Let us start with a tryptophan. It sits in a loop of our target, a PfkB family carbohydrate kinase from Bacillales, in a site that also takes in a strand and several helices. Our binder is a 94-residue minibinder.

The target: MTVIFDPNLRRKLWTEDKARRILTEQSGLADIVLPGVAEGEFLFGTSDIKEIGQSFLGLGANLAIVKLGAKGAHYFSGSENARVPGFKVERVIDPIGAGDAFAAGFITGLIENLPLKDAVVRANGFGAMVTLVKGDVEGLPERMELEQFIGQASFEDVQR

The starting binder: HYKLPEPIVLILIVLAPDPANPDEEVEVTFEVVLDTDGDITVEVYGNIDESILDNPDEVANIPEEELTGAEQIKRPYRSAVLTMRRARRWLYGE

Modelled complex:
Amino acid sequence: MTVIFDPNLRRKLWTEDKARRILTEQSGLADIVLPGVAEGEFLFGTSDIKEIGQSFLGLGANLAIVKLGAKGAHYFSGSENARVPGFKVERVIDPIGAGDAFAAGFITGLIENLPLKDAVVRANGFGAMVTLVKGDVEGLPERMELEQFIGQASFEDVQR
Amino acid sequence: HYKLPEPIVLILIVLAPDPANPDEEVEVTFEVVLDTDGDITVEVYGNIDESILDNPDEVANIPEEELTGAEQIKRPYRSAVLTMRRARRWLYGE
């Protein structure tokens, strides 16, 4: 069984003591944690992405994928860490659901046994493409749409 | 026909004012499981009336800052379920 913890910290609703307990305990029990920068800042008192990722591994997670919003994500395992740049999006129509789509994309990559970097590329692609459509309940790109989107963006990534 | 080698569990934890008792907080854990056959199940742990989770699409378009009462629990529930449903649809075309 692979356990993925997606922190959904809502600072306005959570008492700090309970939030720290929940994030610390569940991050230590999970195989994979998908935190945002804000959860790392809250829990560890730093905005340094590498410190955040290493600190989540220090809690006991085997893999931490720190979500960077439009900038993509930075994954941390015991053997490596790398930043995966986000896809450039000219016009965001609806940002709602981008984080959920990121998680879904990563889960599909995990299940299909993609290399970790490629799973995160797919997750970034899902997150970016969801922002290009009006909030559909289950609106996801088809495989061909995603592959086409990634192919174009991979060319831009090479130029950087 | 893709077969998973092991189940995948997405865990989301919600800490929110108890809809039945707003001066108190309730801690609710959602375990959304995609099993090896591609079936999705949700286990709910917490002292809540689970009927507050009915019809989760009702909260789909409510801005985060406007969520109140049971909506503060229903929205994260919906997000976790939708995440796993999106993954399943991608894998199996359903």
């Amino acid at each position: 069984m692979t356990v993925i913890f997606d922190p959904n910290l809502r600072r306005k609703l959570w008492t700090e003591d309970k939030a720290r307990r929940i994030l610390t305990e569940q991050s230590g029990l999970a195989d994979i944690v998908l935190p945002g920068v804000a959860e790392g800042e809250f829990l560890f008192g730093t905005s340094d992405i590498k410190e955040i990722g290493q600190s989540f591994l220090g809690l006991g997670a085997n893999l931490a994928i720190v979500k960077l919003g439009a900038k993509g994500a930075h994954y941390f395992s015991g053997s490596e860490n790398a930043r995966v740049p986000g896809f450039k999006v000219e016009r965001v129509i609806d940002p709602i659901g981008a984080g959920d789509a990121f998680a879904a994309g990563f889960i599909t990559g995990l299940i299909e046994n993609l290399p970790l970097k490629d799973a995160v590329v797919r997750a970034n692609g899902f997150g970016a493409m969801v922002t290009l459509v009006k909030g559909d309940v289950e609106g996801l790109p088809e495989r061909m749409e995603l592959e086409q989107f990634i192919g174009q963006a991979s060319f831009e990534d090479v130029q950087r | 026909h893709y077969k998973l080698p092991e189940p995948i569990v997405l865990i989301l934890i919600v800490l929110a004012p108890d809809p039945a008792n707003p001066d108190e907080e309730v801690e609710v854990t959602f375990e959304v499981v995609l099993d090896t056959d591609g079936d999705i199940t949700v286990e709910v742990y917490g002292n809540i009336d689970e009927s507050i989770l009915d019809n989760p699409d009702e909260v789909a378009n409510i801005p985060e800052e406007e969520l109140t009462g049971a909506e503060q629990i229903k929205r994260p529930y919906r997000s976790a379920v939708l995440t796993m449903r999106r993954a399943r649809r991608w894998l199996y075309g359903e």

Every structure and every effect on binding here comes from prediction, not experiment.

At the outset, the binder's first strand pairs with the target's Thr2 to Asp6 and reaches that tryptophan, Trp14, while the binder's helix lies across the target's Ala104, Ile107 and Thr108. Substitutions are always in the binder, and each mutant is compared with the template, the best design so far.

## Mutant 1

D57E/E64L/R89Q is predicted to be neutral, so the template stands. Loop residue Glu64 gives up its salt bridge to the target's Arg10, Glu57 approaches the like-charged target Glu138, and helix position 89 loses its faint contact with that residue. The Arg10 bridge appears dispensable.

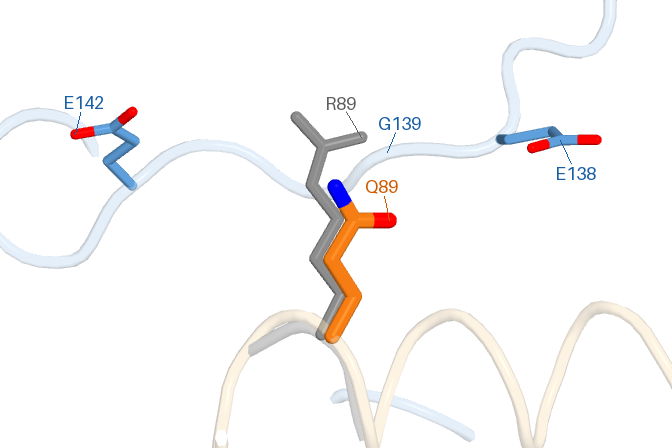
R89Q near the target's Glu138 and Glu142, with the old side chain gray, the new one orange and target residues blue. Here and below, any dashes link polar atoms that lie close in one sampled model; the discussion ignores those that don't recur across predictions.

## Mutant 2

L15F ranks about level with the template and is set aside. In the first strand, leucine touches the target's Trp14, Lys18 and Ile22. Phenylalanine shifts to the target's Leu13, Ala19, Ile22 and Leu23, apparently trading one greasy surface for an equivalent one.

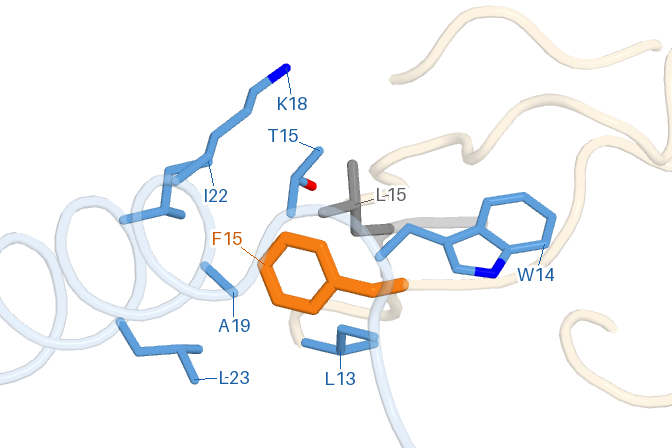
L15F among the target's Leu13, Trp14, Ala19, Ile22 and Leu23.

## Mutant 3

L10N/T83D/R85N brings a large predicted loss. Asn10 all but abandons leucine's contact with the target's Ile4, and Asn85 loses a salt bridge to the target's Glu138. Helix position 83, formerly against the target's Ala103 and Ala104, now puts a carboxylate beside target Asp6 and Asp100. Repulsion is a plausible cause, though no substitution is isolated.

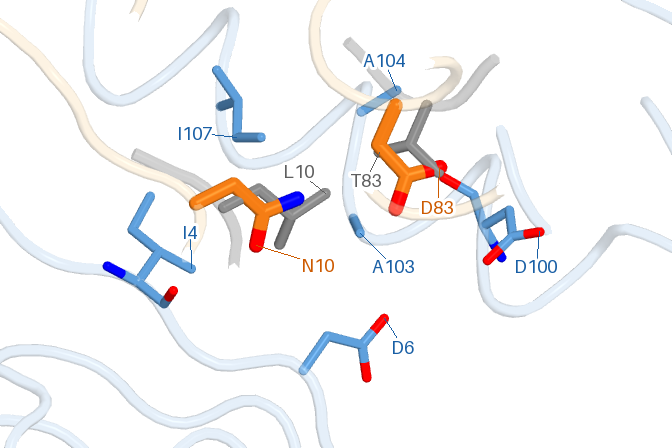
T83D and L10N beside the target's Ile4, Asp6 and Asp100.

## Mutant 4

With I11V, no real change in affinity is expected, and the template stays. Valine loses the target's Val3 but retains target Phe5 and the backbone hydrogen bonds to Ile4 and Asp6. Strand pairing probably matters more here than side-chain length.

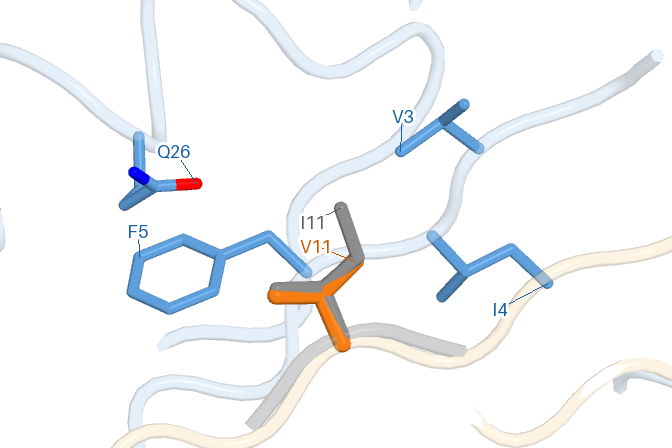
I11V against the target's Val3, Ile4 and Phe5.

## Mutant 5

L15F/T83K/R86Y is disfavored by the calculation. Lys83 forms salt bridges with the target's Asp6 and Asp100 but leaves Ala104. Helix residue Tyr86 keeps arginine's contacts with target Ala104 and Leu140 and adds Asp100 and Val137, while Phe15 loses target Ile22. Since L15F alone is neutral, suspicion falls on the helix, where confining a lysine may cost more than its bridges repay.

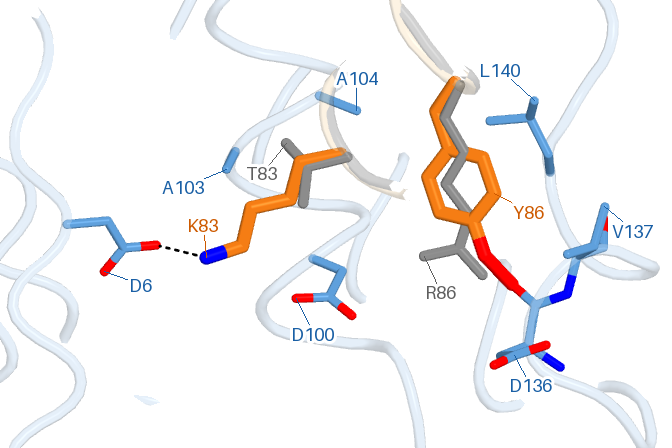
R86Y and T83K near the target's Asp6, Asp100, Ala104 and Leu140.

## Mutant 6

Y2F/L67E/L91Y is expected to reduce affinity. Without its hydroxyl, loop residue 2 loses a hydrogen bond to the target's Ile111 backbone and most of its packing. At the helix end, Tyr91 loses leucine's contact with target Thr108. Glu67 gains a salt bridge to target Arg10, which seemingly cannot compensate.

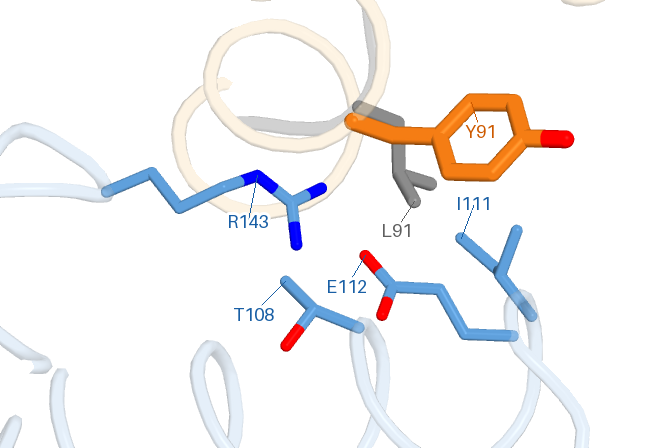
L91Y beside the target's Thr108, Ile111 and Glu112.

## Mutant 7

A87R is predicted to be deleterious. On the binder's helix, alanine faces the target's Ala104 and Ile107; arginine keeps these and adds Thr108. The likely trouble is a long, charged side chain on a largely nonpolar patch with no salt-bridge partner.

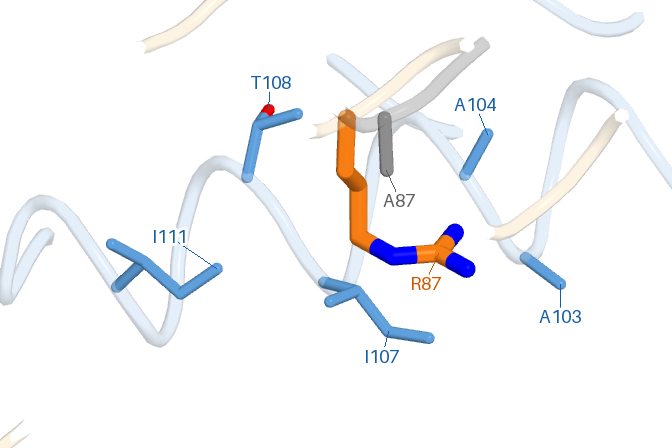
A87R facing the target's Ala104, Ile107 and Thr108.

## Mutant 8

P7E ranks higher and becomes the template. Just before the binder's first strand, glutamate preserves proline's backbone hydrogen bond with the target's Thr2 and takes over contact with target Met1 from binder Glu6. Binder Ile8 also reaches target Ile107. Removing proline may let the strand settle, but the contacts do not fully explain the gain.

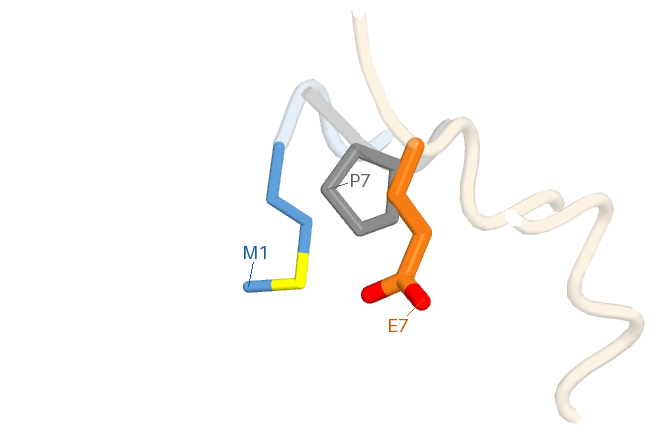
P7E next to the target's Met1.

## Mutant 9

The calculation is indifferent to I11K/E25Q/E64N, and we keep the template. Lys11 maintains the strand pairing, exchanging contact with the target's Phe5 for a hydrogen bond to Gln26. Gln25, in the second strand, replaces a salt bridge to target Lys18 with a hydrogen bond to the target's Leu13 backbone. Asn64 drops the bridge to target Arg10, again at no evident cost.

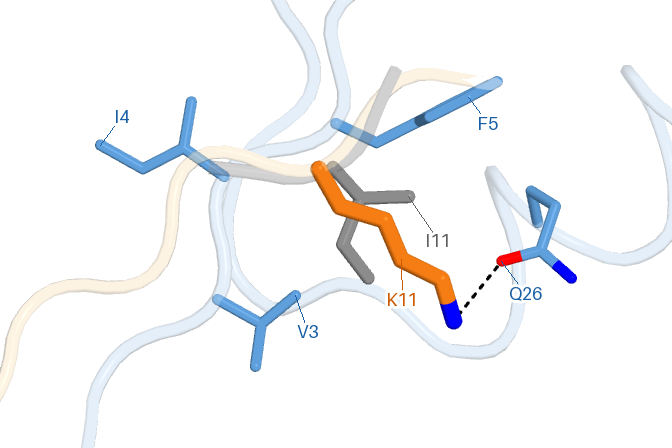
I11K near the target's Val3, Phe5 and Gln26.

## Mutant 10

L82N/T83Y/W90Q ranks far lower. The binder's Trp90 fills a pocket formed by the target's Thr108, Arg122, Phe126, Glu142, Arg143 and Leu146. Glutamine adds a hydrogen bond to the target's Pro141 backbone but loses Arg122, Glu142 and Leu146. Asn82 and Tyr83 both reach target Val137, and the tyrosine also touches Asp100 and Leu140. An underfilled pocket, crowding at 83, or both could be responsible.

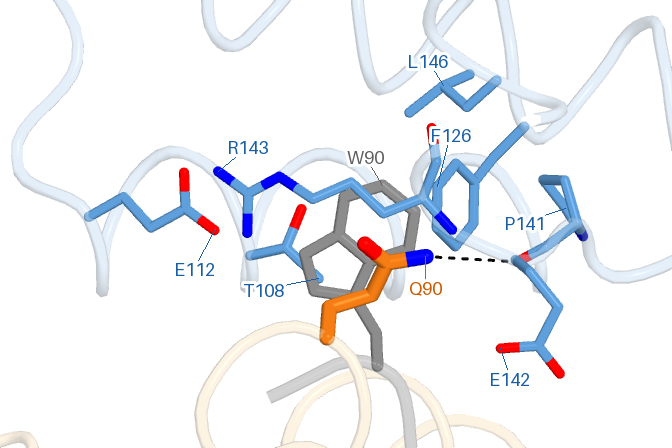
W90Q among the target's Thr108, Phe126, Arg143 and Leu146.

## Mutant 11

P76T/A87L/W90F gives a predicted gain and is our new template. Phe90 touches the same pocket residues as tryptophan. Leu87 meets the target's Ala104 and Ile107 with more nonpolar bulk than alanine and without arginine's charge. Thr76 only grazes target Arg10, though losing a proline may steady the helix. We cannot apportion the credit.

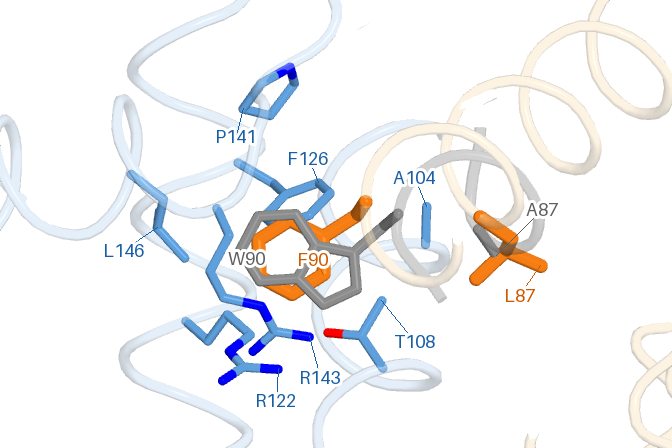
W90F and A87L against the target's Ala104, Thr108 and Phe126.

## Mutant 12

Y2L/R86Y/F90W leaves the ranking essentially unchanged and is not retained. Leu2 gives up tyrosine's hydrogen bond to the target's Glu112 and scarcely reaches Ile111. Trp90 makes its own hydrogen bond to that glutamate, and Tyr86 spreads onto target Asp100, Val130 and Val137. Gains and losses may cancel, and either aromatic seems acceptable at 90.

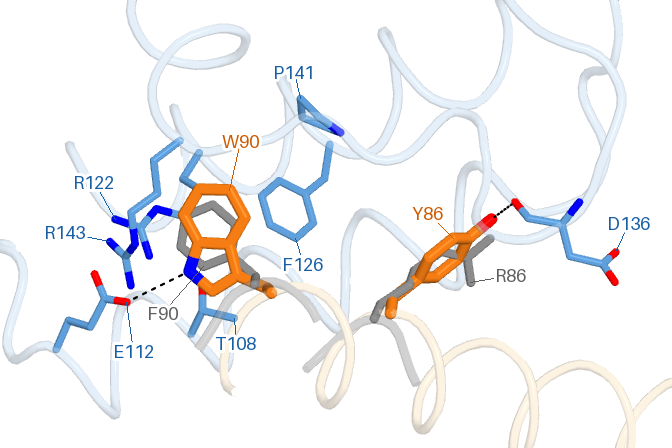
F90W and R86Y near the target's Glu112, Phe126 and Asp136.

## Mutant 13

I8L is predicted to be neutral, so Ile8 remains. In this template, isoleucine at the strand's start only brushes the target's Thr2, Ile4 and Ile111. Leucine rests against target Ile4 and Ile107, yet the closer contact earns nothing noticeable.

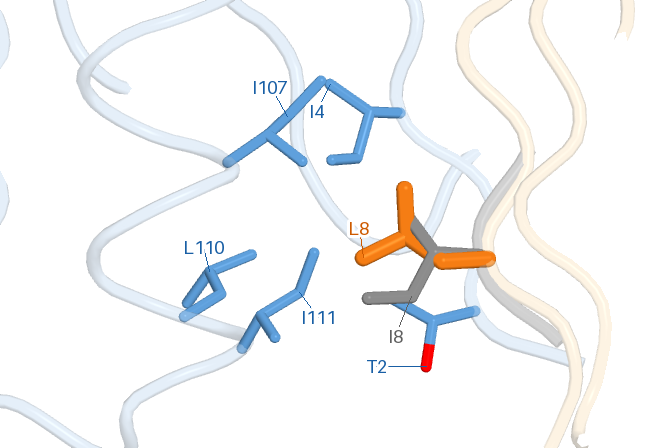
I8L beside the target's Ile4 and Ile107.

## Mutant 14

L15V is neither favored nor disfavored, and the template holds. Valine loses the target's Lys18 and Ile22 but keeps its packing and backbone hydrogen bond with Trp14. Position 15 appears to accept hydrophobic side chains of varied size.

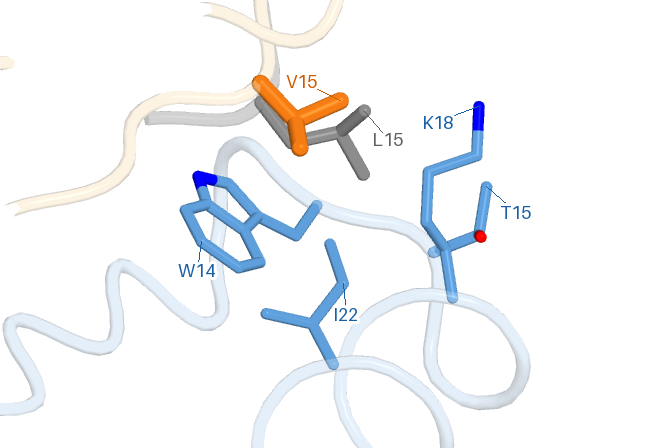
L15V next to the target's Trp14, Lys18 and Ile22.

## Mutant 15

For I8M/E27F/A60M, affinity is expected to stay about the same, leaving the template in place. Met8 gains contact with the target's Ile4 and Leu110. Phe27, in the second strand, touches target Ile22 as glutamate does, and loop residue Met60, like alanine, only skims target Ile96. Added hydrophobic bulk seems to offer little here.

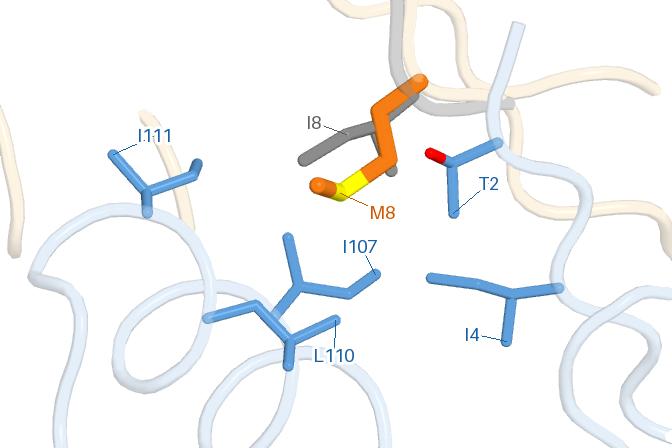
I8M near the target's Ile4 and Leu110.

## What the target wants

The best design is mutant 11, carrying P7E/P76T/A87L/W90F. It ranks far above the start, and its interface is predicted with confidence.

Its sequence: HYKLPEEIVLILIVLAPDPANPDEEVEVTFEVVLDTDGDITVEVYGNIDESILDNPDEVANIPEEELTGAEQIKRTYRSAVLTMRRLRRFLYGE

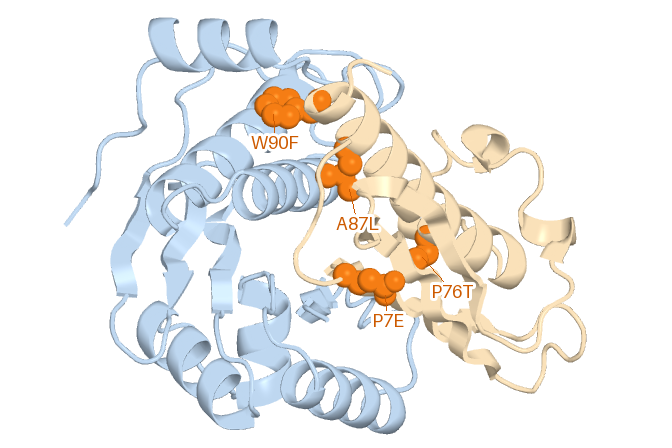
The whole final complex, with the target pale blue, the binder pale orange and side chains that differ from the start as orange spheres.

The predictions favor a binder strand paired with the target's Thr2, Ile4 and Asp6 through positions 7, 9 and 11, with glutamate preferred to proline at 7. Side chains at 8, 11 and 15 have latitude, and the salt bridges to target Arg10 and Lys18 look optional.

On the binder's helix, they favor an aromatic at 90 for the target's Phe126 pocket, a nonpolar residue such as leucine at 87, and a small, uncharged threonine at 83. Leucines at 10 and 91 are worth keeping for their contacts with target Ile4 and Thr108.

They disfavor arginine at 87. Charge or bulk at 83 and glutamine at 90 also look best avoided, although those warnings rest on combined substitutions.